Fitting a nanobody to a mannose-6-phosphate isomerase type II C-terminal domain

This site asks a binder to cover a nonpolar proline and tryptophan while also satisfying exposed backbone and a cluster of opposing charges, mostly on loops. The target is a mannose-6-phosphate isomerase type II C-terminal domain-containing protein from Pseudomonadota. All structures and outcomes here reflect a computer's prediction, with nothing measured at the bench.

Target: MKHDTTIRQNDAGMLRPNDVFLRDTRPWGHFDSLALGSRFQVKSIVVNPGAKLSLQSHVHRAEHWIVVEGTATVTIDQTETLVAENQWVYIPLGAKHRLANDGKVPLQLIEVQTGAYLGEDDIQRYEDIYDRA

Starting nanobody: QVQLAESGGGLVQPGGSLRLSCSASGGSFRLNYMGWYRQAPGKQRELVASISLGDNGYTNYADSVKGRFTISRDNVEKRVYLEMNNLKPEDTAVYYCNAESDSNEYWGQGTQVTVSS

Folding the sequences together gives this model.
């Protein structure tokens, strides 16, 4: 049964428990929206072994990633780092970034988005020139 | 640019099976994934199944089709297949072949699948 997307938004940024999951399934895995407020959104993101997201940036939001399972390969601008279980990384507004799972187990992280505009259309995608340089 | 051609849709009774096929041609850049999305009238387009075109061939499925649908690939022919078994009326939709590179998404024209008693 598909969860109904009637997400209640308020200034306190809280969803009622029965309204909390919007699952979006993607080729690399999926994410669930856990909470949405006027200036933040919380997602659970699962990336399948060997999968990666596009290289992207956002002009209205920053992102905070906390790894809860697996190890993330994180690209921010020209730097690639490993972010292990229980570690975190901050993605500044405007930074080019990519999340990848080079491991053999699922990667799960919690993402907190903060900013004045959190629409799904705030995304610019790029060819991954850092892997080809 | 990359062009996607899908085939295999049609009308089938509940419990029946169909096989979708999609081929990619053109373009000189690498594709990371191929697969299918579907869209029923009045609904948002949703992922049905995808497969990695890299070495690992990793697959992903919507929960609603797990155990019934199987995606596979033929990297030599640049083609993917979706075997749809035990079809249900709620599987009725236009199915679009999709491919992704690092920077772009590509879409086929769509093929209608209708599951009706």
């Amino acid at each position: 049964m598909k969860h109904d997307t009637t997400i209640r938004q308020n200034d306190a940024g809280m969803l009622r428990p029965n309204d909390v999951f919007l699952r979006d399934t993607r080729p690399w895995g999926h994410f669930d929206s856990l909470a949405l407020g006027s200036r933040f959104q919380v997602k659970s993101i699962v990336v399948n072994p060997g999968a990666k997201l596009s290289l992207q940036s956002h002009v209205h939001r920053a992102e905070h990633w906390i790894v809860v399972e697996g190890t993330a390969t994180v690209t921010i601008d020209q730097t690639e780092t490993l972010v292990a279980e229980n570690q975190w990384v901050y993605i500044p507004l405007g930074a080019k970034h990519r999340l990848a799972n080079d491991g053999k187990v699922p990667l799960q992280l919690i993402e907190v988005q903060t900013g004045a505009y959190l629409g799904e259309d705030d995304i610019q995608r790029y060819e991954d020139i850092y892997d080809r340089a | 640019q990359v062009q996607l051609a899908e085939s295999g849709g049609g009308l089938v009774q509940p419990g029946g099976s169909l096989r979708l096929s999609c081929s990619a041609s053109g373009g000189s850049f690498r594709l990371n994934y191929m697969g299918w999305y579907r869209q029923a009238p009045g609904k948002q387009r949703e992922l049905v199944a995808s497969i990695s075109l890299g070495d690992n061939g990793y697959t992903n499925y919507a929960d609603s089709v797990k155990g019934r649908f199987t995606i596979s690939r033929d990297n030599v022919e640049k083609r993917v297949y979706l075997e749809m078994n035990n079809l249900k009326p709620e599987d009725t939709a236009v199915y679009y072949c999709n491919a992704e590179s690092d920077s772009n998404e590509y879409w086929g024209q769509g093929t209608q699948v209708t599951v009706s008693s």

Numbering is sequential along each chain, without an antibody scheme. Initially, the binder's Tyr33, Leu47, Ser50 and Asn60 gather around target residues 25 to 29, Tyr58 rests on the target's Asn48 and Pro49, and CDR3 faces the target's Lys52 and Tyr126 to Asp128. Every substitution is in the binder and is made on the running best.

1. With asparagine 32 to leucine in CDR1, the binder is predicted to bind far less tightly. Asn32 only grazes the target's Lys52, yet the variant has no reliable docked position. So faint a contact does not explain the loss.

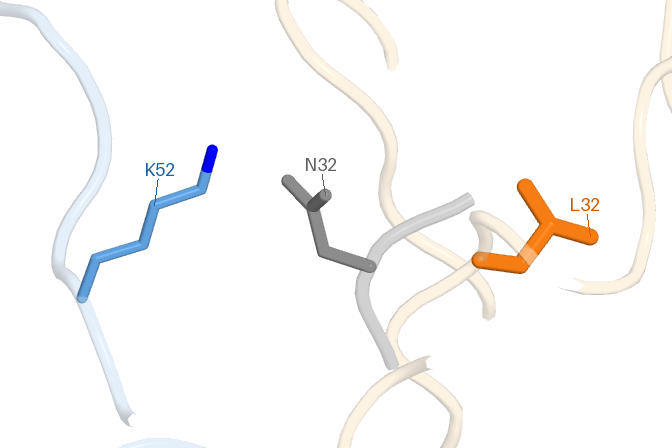
Asparagine 32 to leucine, overlaid on the earlier pose near target Lys52, with the old side chain gray, the new one orange and target residues blue. These views use one predicted model apiece and draw its polar contacts as dashes; the text counts only contacts that most of the models share.

2. Serine 103 to alanine in CDR3 gives stronger predicted binding and is carried forward. Ser103 lies against the target's Tyr126 and Glu127 and hydrogen bonds to the latter. Ala103 keeps both contacts, bonds to Glu127 through its backbone and also touches the target's Arg125. The binder's Ser101, Asn104 and Asp102 backbone gain hydrogen bonds to Glu127 too, suggesting that a methyl group lets the loop settle around that residue.

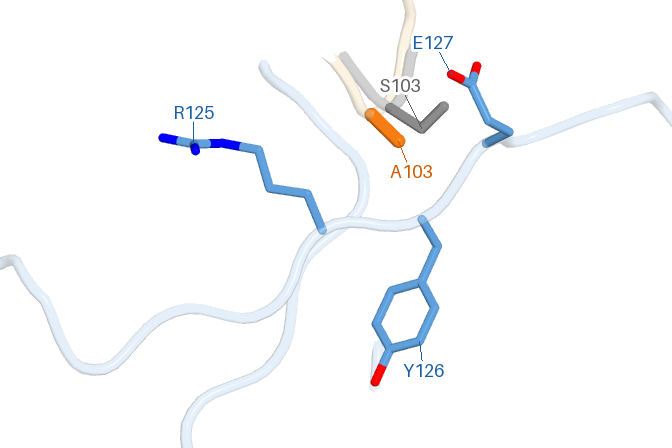
Serine 103 to alanine beside target Arg125, Tyr126 and Glu127.

3. Alanine 103 to histidine is likely a large setback. Alanine's snug fit against target residues 125 to 127 gives way to no dependable pose, probably because an imidazole ring needs too much room.

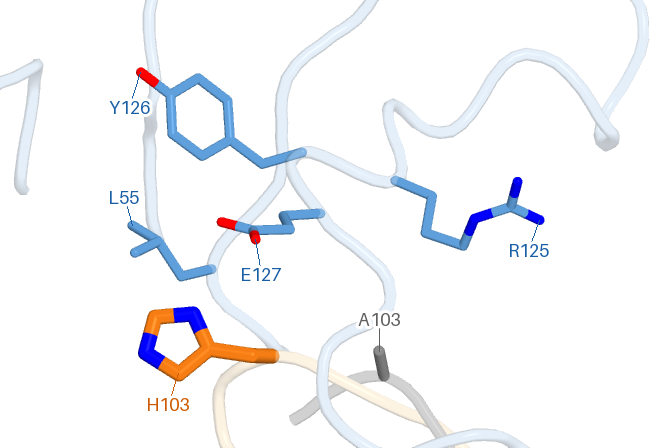
Alanine 103 to histidine with target Leu55, Arg125, Tyr126 and Glu127.

4. Phenylalanine 29 to serine, asparagine 56 to glutamine and aspartate 102 to serine together leave modelled binding about the same, so the running best stands. In CDR1, Ser29 hydrogen bonds to the target's Glu127 where Phe29 lay against it. In CDR2, Gln56 loses a faint touch on the target's Pro49 and Gly50. Ser102 gives up a salt bridge to the target's Lys52, but removes a negative charge beside Glu127 and bonds to the target's Tyr126 backbone. The binder's Tyr58 and Ala103 also lose some packing, so gains and losses may cancel.

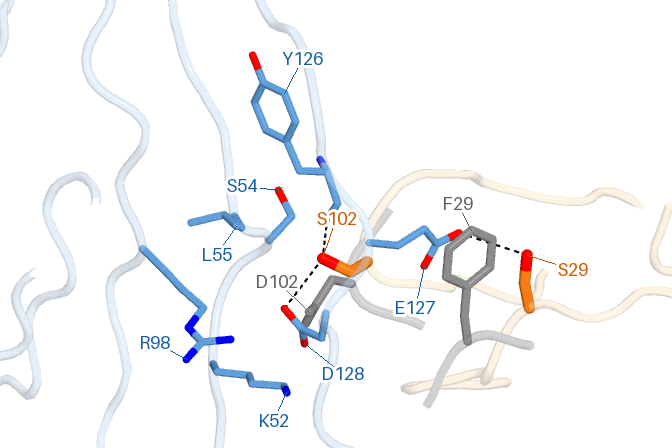
Aspartate 102 to serine and phenylalanine 29 to serine, with target residues including Lys52, Tyr126, Glu127 and Asp128.

5. Introduced into CDR1, tyrosine 33 to phenylalanine is a predicted setback. The ring still covers the target's Pro27 and Trp28 and now touches Ala51, but the hydrogen bond to the target's Lys52 backbone disappears. The hydroxyl seems worth more than the added packing.

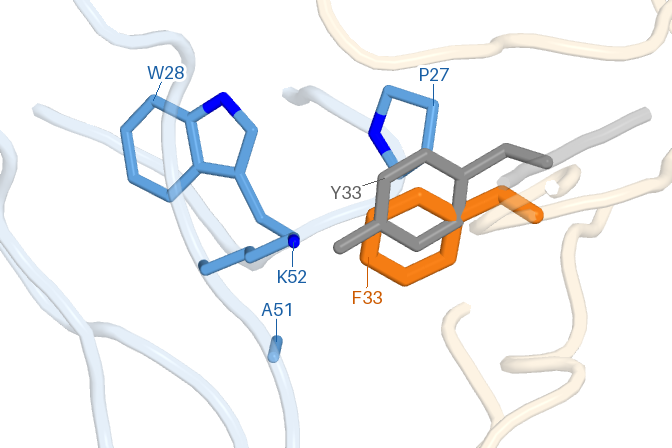
Tyrosine 33 to phenylalanine among target Pro27, Trp28, Ala51 and Lys52.

6. Versus the running best, the glutamate 105 to serine variant is probably the stronger binder, and it takes over. Neither side chain at this CDR3 position holds a lasting target contact, though the binder's Ser50 gains a hydrogen bond to the target's Pro27 backbone. Removing negative charge from a loop facing acidic residues may help, but direct contacts do not explain the gain.

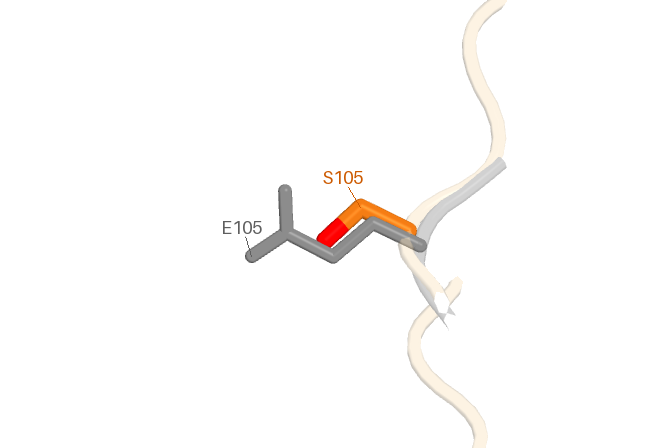
Glutamate 105 to serine, with no target residue close enough to draw.

7. With serine 101 to tyrosine, aspartate 102 to arginine and alanine 103 to histidine, predicted binding is far weaker. All three original residues hydrogen bond to the target's Glu127, and the bulkier loop finds no convincing placement. His103 is damaging alone, so this says little about the other two.

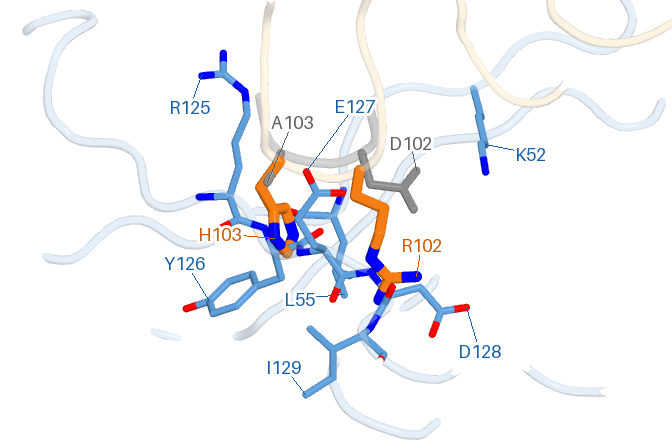
Aspartate 102 to arginine and alanine 103 to histidine, overlaid on the earlier pose near target Lys52 and Arg125 to Ile129.

8. The variant combining tyrosine 33 to phenylalanine, tyrosine 58 to asparagine and aspartate 102 to tyrosine is computed to bind much more weakly. No reliable complex emerges. The substitutions remove the groups behind both bonds to the target's Lys52, plus the CDR2 ring resting on the target's Pro49, and the blame cannot be divided.

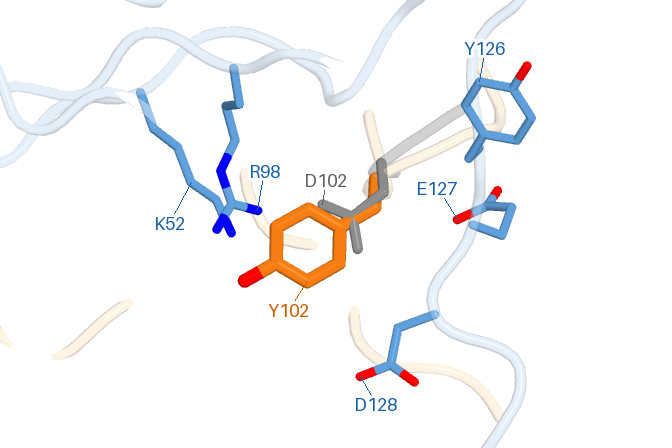
Aspartate 102 to tyrosine, overlaid on the earlier pose near target Lys52, Tyr126, Glu127 and Asp128.

9. Alanine 103 to leucine is likely a setback. Leu103 still meets the target's Tyr126 and Glu127 but loses Arg125. The backbone bonds to Glu127 from binder positions 102 and 103 vanish, as do Ser101's bond and Phe29's packing there. A new salt bridge from the binder's Glu100 to Arg125 does not compensate. As with histidine, bulk seems to displace the loop.

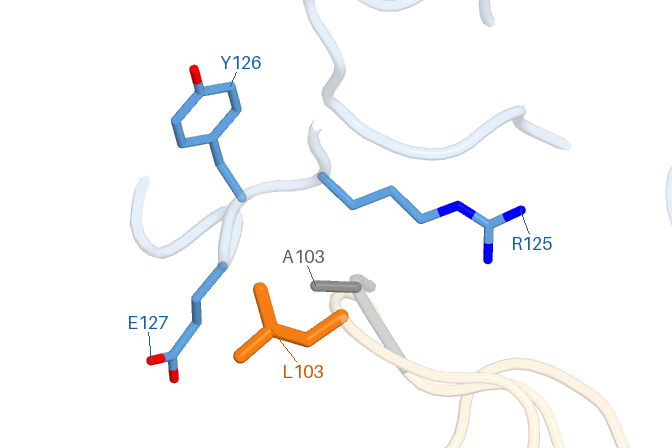
Alanine 103 to leucine beside target Arg125, Tyr126 and Glu127.

10. Phenylalanine 29 to leucine, asparagine 56 to glycine and serine 101 to leucine sharply diminish modelled binding, leaving no trustworthy pose. Beforehand, Phe29 lies against the target's Glu127 and Ile129, Asn56 brushes Gly50, and Ser101 hydrogen bonds to Glu127. Replacing that hydroxyl with hydrocarbon beside a carboxylate is a plausible cause, though it is not isolated.

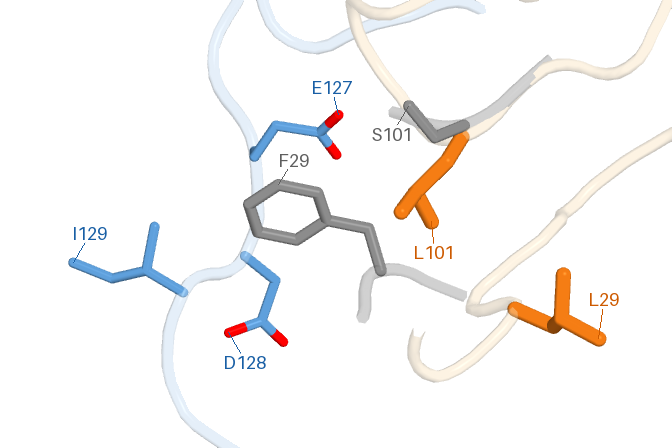
Phenylalanine 29 to leucine and serine 101 to leucine, overlaid on the earlier pose near target Glu127, Asp128 and Ile129.

11. Introduced into the current running best, asparagine 32 to leucine is again a large predicted setback with no settled pose. Asn32 still only skims the target's Lys52, so its role may lie in shaping CDR1.

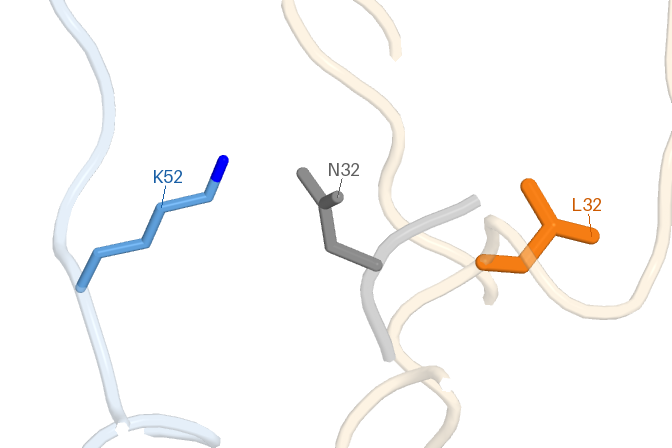
Asparagine 32 to leucine, overlaid on the earlier pose near target Lys52.

12. Versus the running best, the serine 50 to asparagine variant is probably a far weaker binder. Ser50 in CDR2 sits against the target's Pro27 and bonds to its backbone, whereas the variant does not dock convincingly. The larger amide may simply not fit.

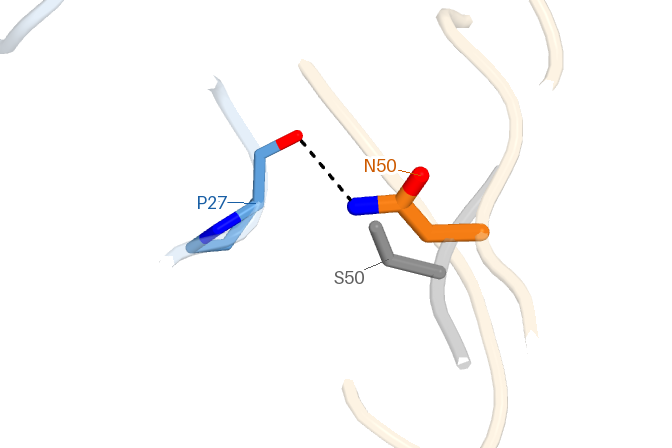
Serine 50 to asparagine, overlaid on the earlier pose beside target Pro27.

13. With aspartate 102 to lysine, the binder is expected to bind far less tightly, and no credible pose remains. A positive charge might seem suited to the target's Glu127, but it replaces the salt bridge to the target's Lys52 with possible repulsion and needs more space.

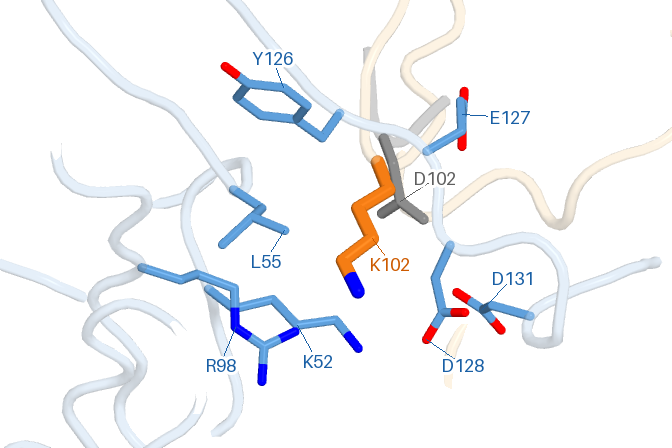
Aspartate 102 to lysine with target residues including Lys52, Glu127, Asp128 and Asp131.

14. Serine 50 to alanine, asparagine 56 to glutamine and aspartate 102 to serine give stronger predicted binding and become the running best. Ala50 loses its hydrogen bond but stays against the target's Pro27, which the binder's framework Leu47 now also contacts. Gln56 makes no lasting contact. Ser102 trades the salt bridge and the charge repulsion for hydrogen bonds to the target's Leu55 and Tyr126 backbones, keeps its backbone bond to Glu127 and touches Asp128. Variant 4 shares two of these substitutions but differs at positions 29, 50 and 105, so none earns sole credit.

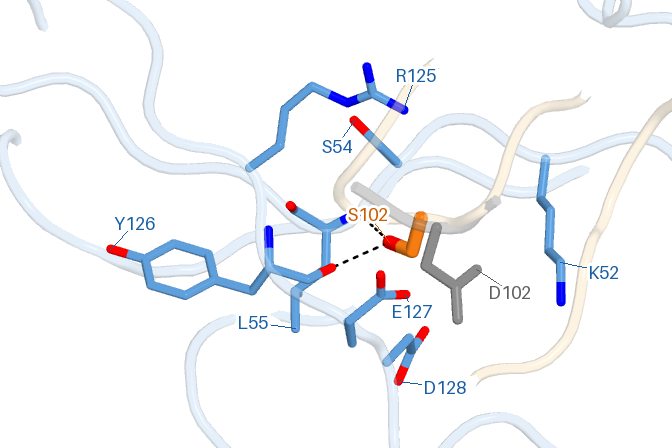
Aspartate 102 to serine with target residues including Lys52, Leu55, Tyr126, Glu127 and Asp128.

15. Tyrosine 33 to leucine, serine 102 to asparagine and alanine 103 to threonine are likely a large setback, with no dependable complex. Leucine lacks the ring that covers the target's Pro27 and Trp28 and the hydroxyl that reaches Lys52, while both CDR3 residues grow beside the target's Glu127. Any of these could contribute.

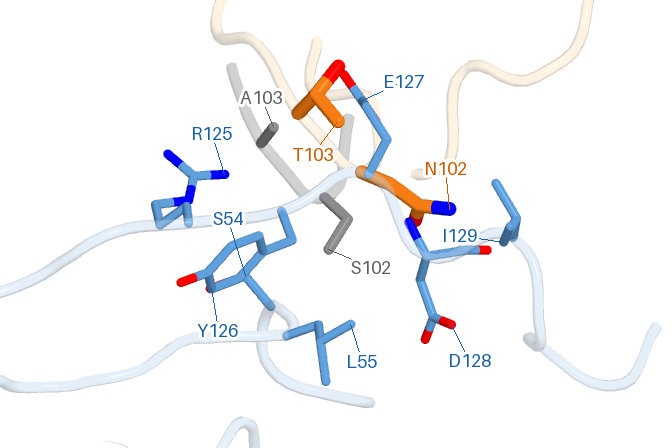
Serine 102 to asparagine and alanine 103 to threonine, overlaid on the earlier pose near target Leu55 and Arg125 to Ile129.

The best design overall is variant 14, with a confidently modelled interface and far stronger predicted binding than the start. It carries Ala50, Gln56, Ser102, Ala103 and Ser105.

Final nanobody: QVQLAESGGGLVQPGGSLRLSCSASGGSFRLNYMGWYRQAPGKQRELVAAISLGDQGYTNYADSVKGRFTISRDNVEKRVYLEMNNLKPEDTAVYYCNAESSANSYWGQGTQVTVSS

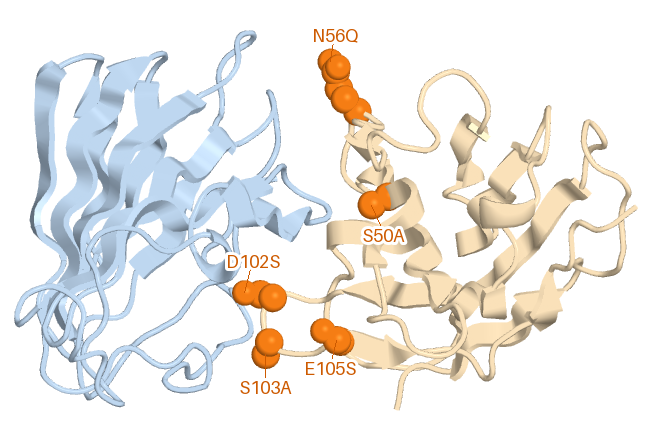
The final complex, with the target pale blue, the binder pale orange and side chains that differ from the start as orange spheres.

For this target, the predictions favor a compact CDR3 wrapped around the target's Glu127. That means hydrogen-bonding side chains at binder positions 101 and 104, a small polar residue such as serine at 102, alanine at 103 and serine over glutamate at 105. In the final model, the binder's Phe29 also rests on Glu127, and Glu100 pairs with the target's Arg125.

Around the target's Pro27, they favor Tyr33 with its hydroxyl and a small serine or alanine at 50, with the binder's Leu47, Tyr58 and Asn60 completing that side of the interface. They argue against bulk at 50 or 103, lysine at 102 and leucine in place of Asn32.